# Substitutions in a minibinder against a bacterial DUF1993 protein

The target was a bacterial protein containing a DUF1993 domain, and the sequence used may cover only that domain. The binder was a 79-residue miniprotein with three helices.

Target sequence: MSLSMYQASIPVFIRMLGNLSAILEKAAAHAAAKKIEPSVLINARLAPDMRPLSFQVQIASDLAKGCAARLAGIDPPSMADTESTFPELQERIKKTIAFLQTVSAAQVDGTEEREVVLKIRDHEMKFQGQAYLLGFVLPNFYFHVTTAYAILRHNGLDLGKADFLGAR

Starting binder sequence: GYEDMTLDQLVDRAIARAKEKEAAAEGGSGAEQRRVEAISPFLFLFLMEWAPNGEAPKDPLDREIAIRLVIEILHLLDQ

The two are predicted to dock like this:
């Protein structure tokens, strides 16, 4: 029995985005309890040359929905990068999960050798589907969820590995 | 120099330079091809972080950071 492309992608994204949502819920509660303006956390960065918390959530969302859409051969919903509040970030996560839930195993399984082309401006990267998922999307997705966690932990939230991994 | 260029110009230059190096490497040694193949993903990752919709960041400080980062990529491509 082997791991399917679907099992390695959609359920993983949904679970981890749920964990990220719970982490952001703690961040909003922390800001309220400590009388921290939410924008201080939302615009916080781990380093000057890294993007803020809001961007980490946005790109984690984009990686998940983009991967699902590209493997399934469909168009993802368009989401502008305009969030500046915790409720807006939560709405983005909710919409992303809702989209992921529409993607079936039948659409994703068997795509190990599907050509995937990423393009920004005139620059392209090409992958086969399995390499795209395992070598590009998953590491990148975990990086940004972890970075969101790290920004908040650095700013004093009571977060630990269990928040990142989730309750199960 | 690169310091006189806008972020958009630098990005266009980096993309063009990467394409030039890819074309030249197809006729060259395996070591040069491997070097170029290692740099091209950095350019794409930069674009994902700083110009995901193909547009420069609106925040002036983010534009300055992006300029410095893309110049580093250009220096790698120029080697």
């Amino acid at each position: 029995m082997s791991l399917s492309m679907y099992q390695a992608s959609i359920p993983v994204f949904i679970r981890m985005l749920g964990n990220l949502s719970a982490i952001l819920e703690k961040a909003a509660a922390h800001a309220a309890a400590k009388k921290i303006e939410p924008s201080v956390l939302i615009n916080a960065r781990l380093a000057p040359d890294m993007r803020p918390l809001s961007f980490q959530v946005q790109i984690a969302s984009d990686l998940a929905k983009g991967c699902a859409a590209r493997l399934a051969g469909i168009d993802p919903p368009s989401m502008a990068d305009t969030e500046s509040t915790f409720p807006e970030l939560q709405e983005r996560i909710k919409k992303t999960i809702a989209f992921l839930q529409t993607v079936s195993a039948a659409q994703v399984d068997g795509t190990e050798e599907r050509e995937v082309v990423l393009k920004i401006r005139d620059h392209e990267m090409k992958f086969q589907g399995q390499a795209y998922l395992l070598g590009f999307v998953l590491p990148n997705f975990y990086f940004h969820v972890t970075t969101a966690y790290a920004i908040l932990r650095h700013n004093g939230l009571d977060l630990g590995k269990a928040d990142f991994l989730g309750a199960r | 120099g690169y310091e006189d260029m806008t972020l958009d110009q630098l990005v266009d230059r980096a993309i063009a330079r990467a394409k030039e190096k890819e074309a030249a490497a197809e006729g060259g040694s395996g070591a040069e091809q491997r070097r170029v193949e290692a740099i091209s993903p950095f350019l794409f990752l930069f674009l994902m972080e700083w110009a995901p919709n193909g547009e420069a960041p609106k925040d002036p400080l983010d534009r300055e950071i992006a300029i410095r980062l893309v110049i580093e990529i250009l220096h790698l491509l120029d080697q």

The site on the target included two strand segments, Leu118 to Ile120 and His123 to Met125, joined by a turn at Arg121 and Asp122. Target helices contributed Ile59, Leu63, Phe136 and His144, and a loop supplied the charged residues Arg45, Asp49 and Arg51.

Every structure and every effect on binding described here was computed, not measured. Each trial was made from the best design so far, called the incumbent, and compared with it.

## Trial 1. Position 19

With glutamate in place of Lys19, in the binder's first helix, computed binding went down sharply. The lysine had rested against the target's Asp122 and formed a hydrogen bond to its backbone, whereas the glutamate only grazed that residue. The binder's Ile15 also lost contact with Asp122, and its Ser40 lost a backbone hydrogen bond to the target's His123.

Putting a negative charge beside an aspartate probably loosened the hold on the whole turn. The starting design remained the incumbent.

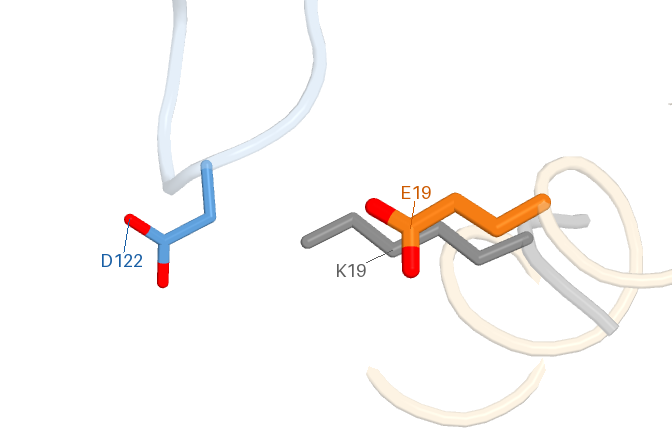
Glutamate in place of Lys19 beside the target's Asp122, with the old side chain in gray, the new one in orange and target residues in blue. In every panel, a dashed line is a polar contact in that particular model; the text counts only contacts that most of the models share.

## Trial 2. Position 26

Alanine in place of Glu26, farther along the first helix, left predicted binding essentially unchanged. Neither side chain made steady contact with the target, which probably explains why the charge was dispensable. Elsewhere, the binder's Glu49 gained packing against the target's Arg51, and its Met48 lost contact with the target's Ile59. The substitution was not kept.

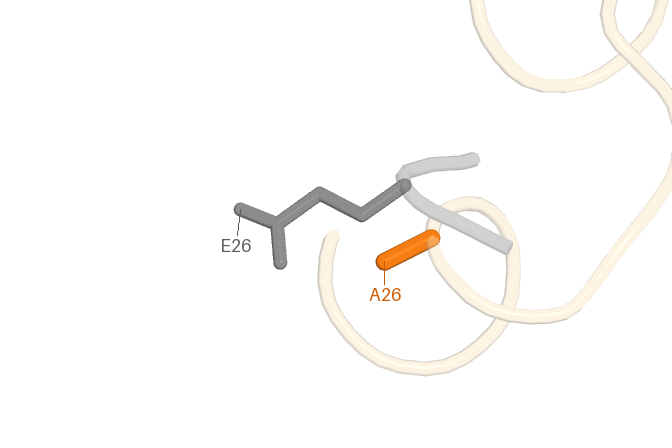
Alanine in place of Glu26, with no target residue near enough to be drawn.

## Trial 3. Position 50

Aspartate in place of Trp50, in the second helix, was predicted to weaken binding greatly. The tryptophan had lain against the target's Asp49 and Arg51. The variant could not be placed on the target with confidence, so its contacts were unknown.

A broad aromatic ring can cover the flat face of an arginine, while a short carboxylate offers little surface and might be repelled by Asp49. Either effect could have contributed, and Trp50 stayed.

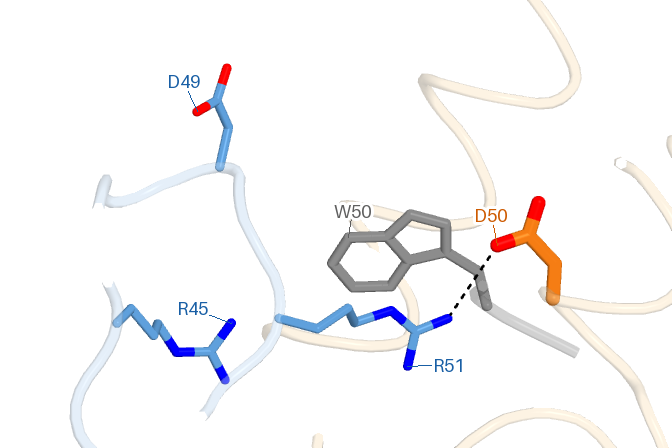
Aspartate in place of Trp50, with the target's Arg45, Asp49 and Arg51.

## Trial 4. Position 11

The variant with glutamate in place of Val11, in the first helix, scored below the incumbent. Valine had packed against the target's Arg121, and glutamate kept that contact while adding a salt bridge. However, the binder's Trp50 lost its contact with the target's Asp49.

The binder's Asp8 and Asp12 already paired with Arg121, so another acid may have added little while crowding negative charges together. An extra salt bridge did not guarantee a better design, and valine was retained.

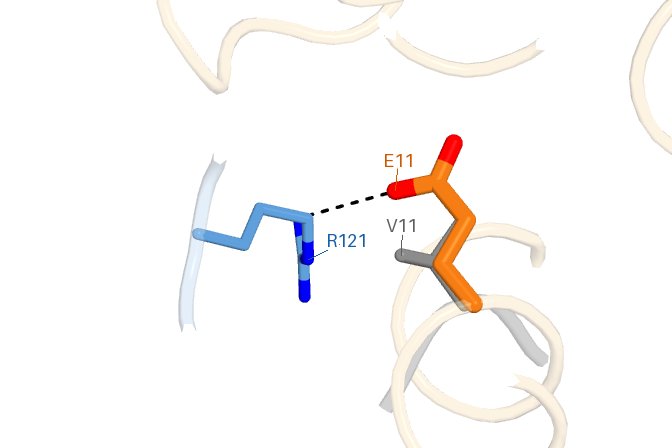
Glutamate in place of Val11, next to the target's Arg121.

## Trial 5. Positions 12 and 15

Computed binding went down with asparagine in place of Asp12 and threonine in place of Ile15, both in the first helix. At position 12, a salt bridge to the target's Arg121 became a hydrogen bond from a neutral side chain. Isoleucine had spanned the target's Arg121, Asp122 and His123, but the smaller threonine reached only His123.

The binder also lost the backbone hydrogen bond from Ser40 to His123 and the contact of Met48 with the target's Ile59, while its Glu49 gained packing on the target's Arg51. Lost charge and lost nonpolar surface were both plausible causes, and this trial could not separate them. Neither substitution was kept.

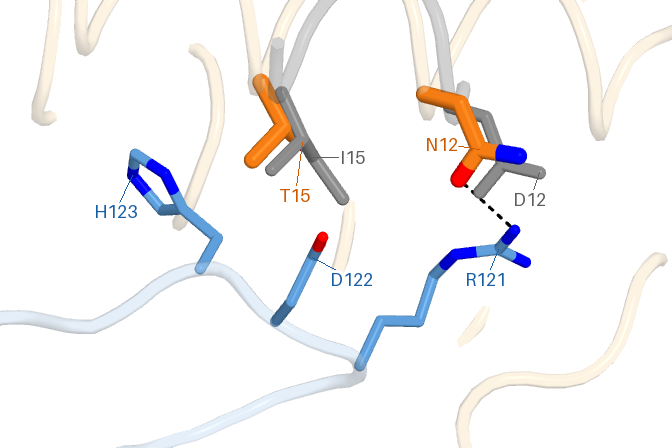
Asparagine in place of Asp12 and threonine in place of Ile15, with the target's Arg121, Asp122 and His123.

## Trial 6. Position 45

Tyrosine in place of Leu45, in the second helix, scored about level with the incumbent. Leucine had packed against the target's Phe136, and the larger ring reached Met125 as well. The binder's Glu49 again picked up contact with the target's Arg51, and its Met48 again left Ile59. The position apparently had room for an aromatic side chain without rewarding it, so leucine stayed.

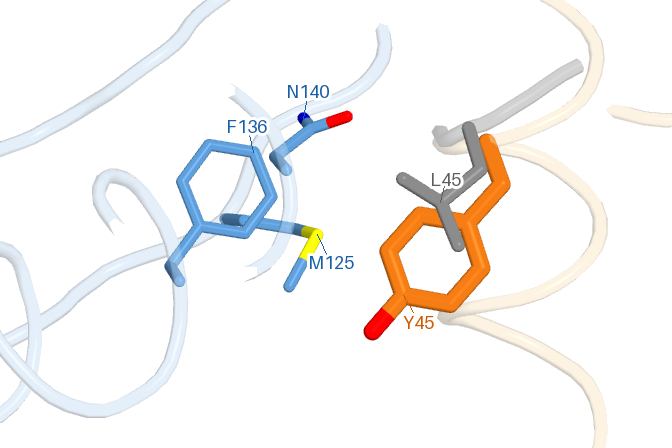
Tyrosine in place of Leu45, with the target's Met125, Phe136 and Asn140.

## Trial 7. Position 18

Glutamine in place of Ala18, in the first helix, was predicted to strengthen binding. Alanine had made no steady contact with the target, while the longer glutamine just brushed His123.

A polar side chain suits the partly exposed rim of an interface, and this one may have helped enclose the histidine. So faint a contact did not fully explain the gain, however. The variant became the incumbent, carrying Gln18 forward.

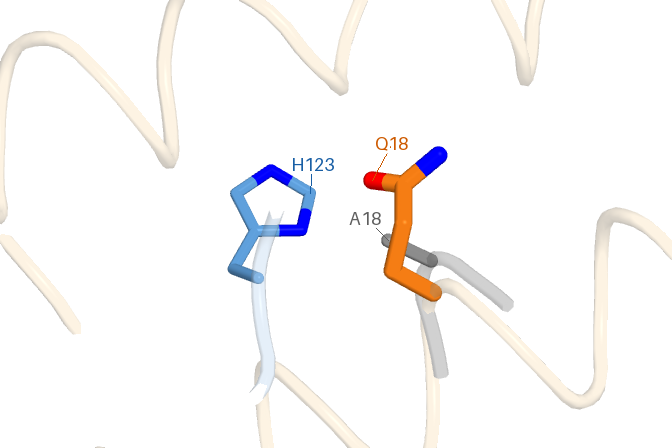
Glutamine in place of Ala18, near the target's His123.

## Trial 8. Position 40

Leucine in place of Ser40, in the second helix, scored far below the incumbent. Serine had been hydrogen-bonded to the target's His123 through both backbone and side chain. Leucine lost this bonding and leaned against the target's Met125 instead.

The binder's Gln18 settled more closely on His123, but its Ile15 came away from Asp122, Pro41 from Met125 and Leu47 from His123. A small hydroxyl-bearing residue seemed to seat the helix against the target's strand in a way that a bulky hydrocarbon could not. Ser40 was retained.

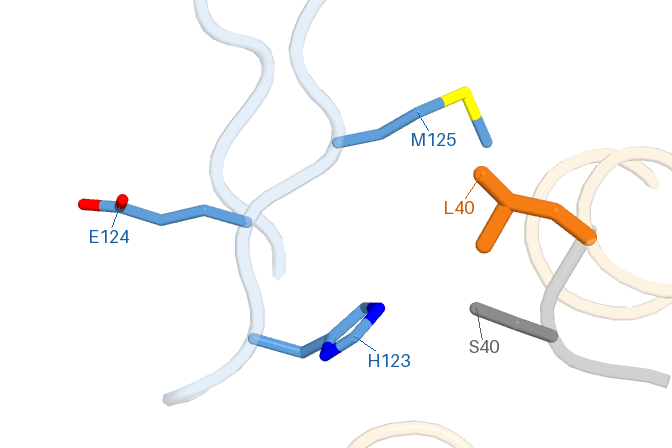
Leucine in place of Ser40, with the target's His123, Glu124 and Met125.

## Trial 9. Position 15

With glutamate in place of Ile15, in the first helix, computed binding went down. Isoleucine's packing across the target's Arg121, Asp122 and His123 gave way to a salt bridge with Arg121, which also brought the new negative charge close to Asp122. The binder's Lys19 lost its hydrogen bond to the Asp122 backbone, and Ser40 lost its hydrogen bonding to His123.

Together with the threonine variant in trial 5, this suggested that a sizeable nonpolar side chain best covered a turn carrying both charges. The incumbent was unchanged.

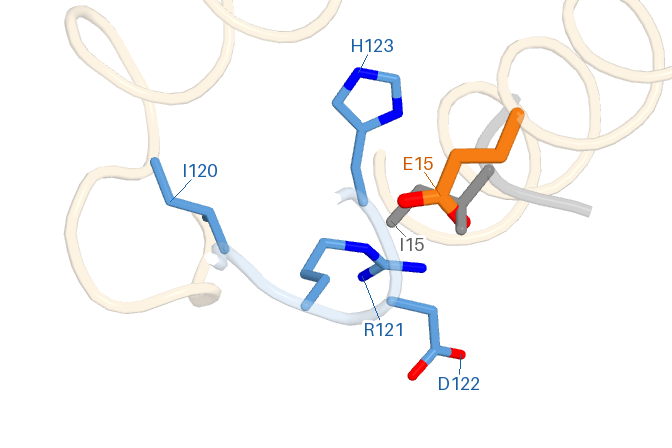
Glutamate in place of Ile15, with the target's Ile120, Arg121, Asp122 and His123.

## Trial 10. Position 51

Computed binding went up with leucine in place of Ala51, in the binder's loop after the second helix. Alanine had made only glancing contact with the target's Ile120, and leucine lightly touched both Ile120 and Arg121.

The larger nonpolar side chain may have filled space beside the turn or steadied the binder's loop, although the contacts were too slight to settle the matter. Leu51 joined Gln18 in the new incumbent.

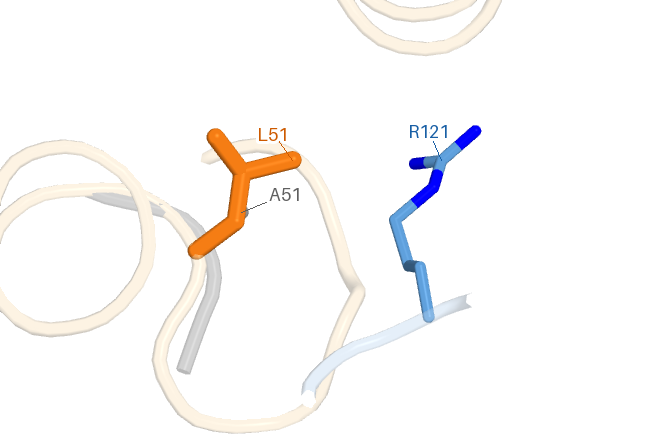
Leucine in place of Ala51, beside the target's Arg121.

## Trial 11. Positions 53 and 54

Lysine in place of Asn53 and arginine in place of Gly54, in the same loop, were together predicted to weaken binding severely. Asn53 had formed a hydrogen bond to the target's Asp81, and the backbone of Gly54 had formed one to Arg121. No reliable bound arrangement emerged for the variant.

Glycine allows backbone shapes that other residues resist, and added positive charge near Arg121 could have been repulsive. Neither substitution was tested alone, so the cause remained open. Both were discarded.

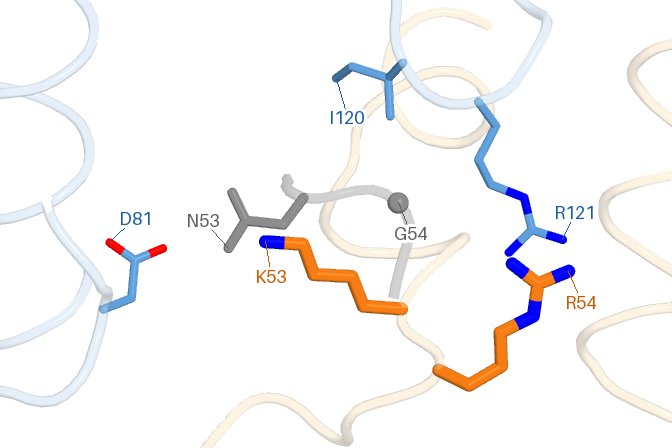
Lysine in place of Asn53 and arginine in place of Gly54, overlaid on the incumbent's pose, with the target's Asp81, Ile120 and Arg121.

## Trial 12. Positions 41 and 42

The variant with glutamine in place of Pro41 and arginine in place of Phe42, both in the second helix, scored above the incumbent. Glutamine packed against the target's Met125 as proline had, and neither residue at position 42 touched the target steadily.

The contacts therefore did not explain the gain. Removing a proline may have regularized the helix, or arginine may have suited an exposed position better than phenylalanine, but neither could be credited alone. Both were carried into the new incumbent.

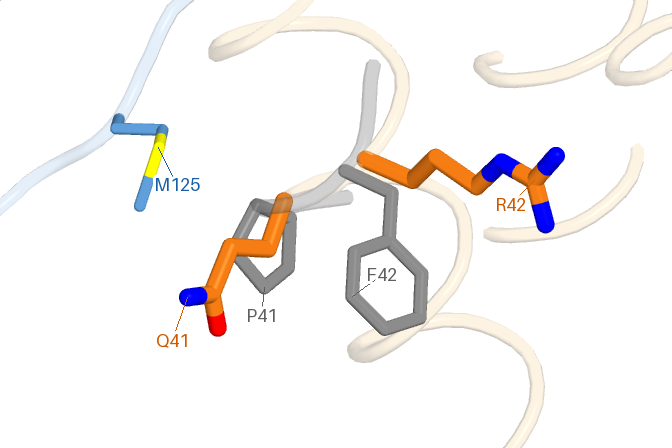
Glutamine in place of Pro41 and arginine in place of Phe42, with the target's Met125.

## Trial 13. Positions 8 and 44

Glutamate in place of Asp8 and leucine in place of Phe44 made no clear difference to predicted binding. In the first helix, Asp8 had held the target's Arg121 by a salt bridge and a backbone hydrogen bond, while glutamate hardly reached it.

In the second helix, Phe44 had lain across the target's Leu118, Lys119, Ile120, His123, Met125 and Phe136. Leucine kept all but Lys119, and the binder's Ser40 gained contact with Met125. Both substitutions may have been tolerated, or their effects may have cancelled. Neither was adopted.

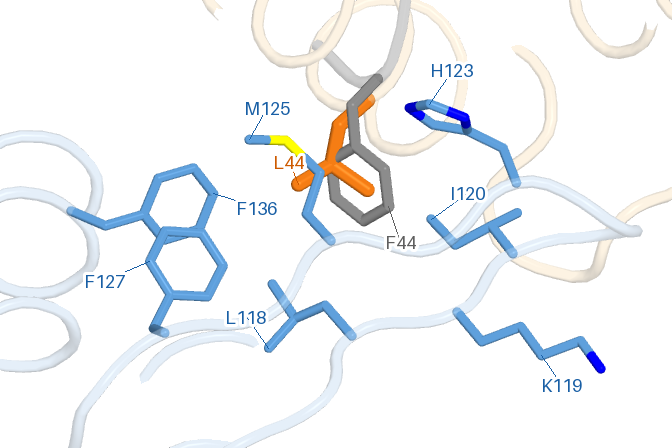
Leucine in place of Phe44, with the target's Leu118, Lys119, Ile120, His123, Met125, Phe127 and Phe136.

## Trial 14. Position 44

With tyrosine in place of Phe44, computed binding held steady. Tyrosine covered the same target residues as phenylalanine, although the binder's Gln41 lost contact with Met125 and its Met48 with Ile120 and Phe136. Taken with the leucine variant, this suggested that the patch accepted large, mostly nonpolar side chains of differing shape. Phenylalanine stayed.

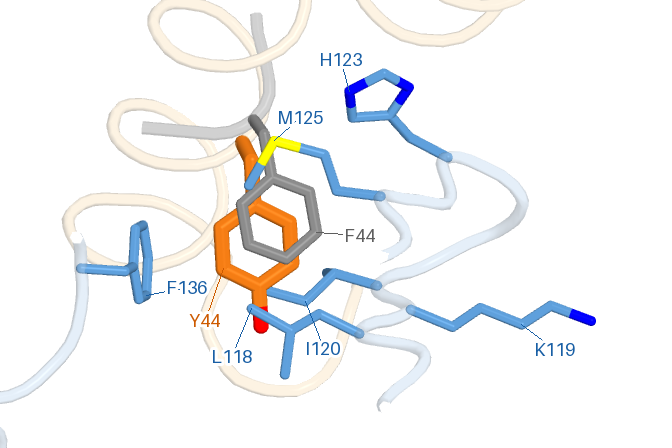
Tyrosine in place of Phe44, with the target's Leu118, Lys119, Ile120, His123, Met125 and Phe136.

## Trial 15. Position 51

Methionine in place of Leu51, in the binder's loop, scored on a par with the incumbent. Leucine had skimmed the target's Ile120 and Arg121, whereas the flexible methionine packed properly against Arg121. The closer contact brought no predicted benefit, which suggested that either of these larger nonpolar residues could serve here. Leucine was kept.

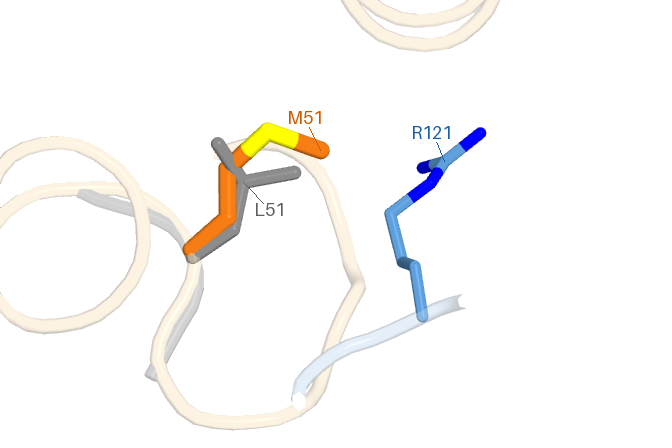
Methionine in place of Leu51, beside the target's Arg121.

## What the predictions favored

The best design came from trial 12. It had glutamine in place of Ala18, glutamine in place of Pro41, arginine in place of Phe42 and leucine in place of Ala51. Its predicted binding was far stronger than that of the starting design, and its interface was modelled with confidence.

Final binder sequence: GYEDMTLDQLVDRAIARQKEKEAAAEGGSGAEQRRVEAISQRLFLFLMEWLPNGEAPKDPLDREIAIRLVIEILHLLDQ

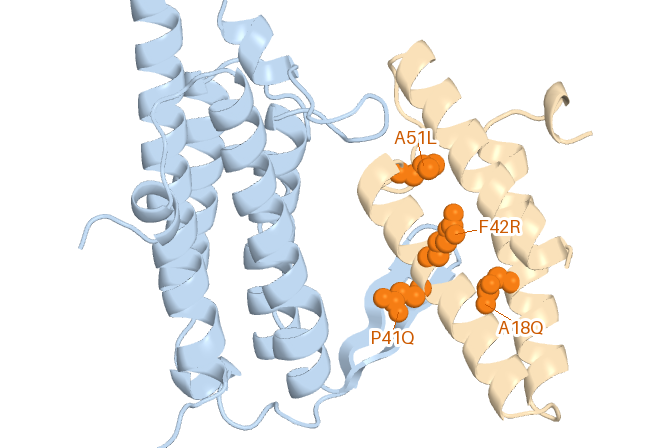
The whole final complex, with the target in pale blue, the binder in pale orange and the side chains that differ from the start as orange spheres.

Around the target's turn, the predictions favored a mix of charge and nonpolar cover. The binder's Asp8 and Asp12 paired with Arg121, Val11 and Ile15 supplied packing, and Lys19 met Asp122. The small, polar Ser40 bonded to the target's His123, and the backbone of Gly54 bonded to Arg121.

The target's strands and Phe136 were matched by large nonpolar side chains at binder positions 44, 45, 47 and 48, with some freedom of shape at 44 and 45. The target's charged loop was met by the binder's aromatic Trp50, along with Glu49, Asp62 and Ile65, which were never varied. The gains came at the margins, from glutamine at 18, a larger nonpolar residue at 51, and Gln41 with Arg42 as a pair.

The predictions argued against acids at binder positions 11, 15, 19 and 50, even where a new salt bridge formed. They also disfavored a bulky nonpolar residue at 40, asparagine at 12 combined with threonine at 15, and long basic side chains at 53 and 54 together.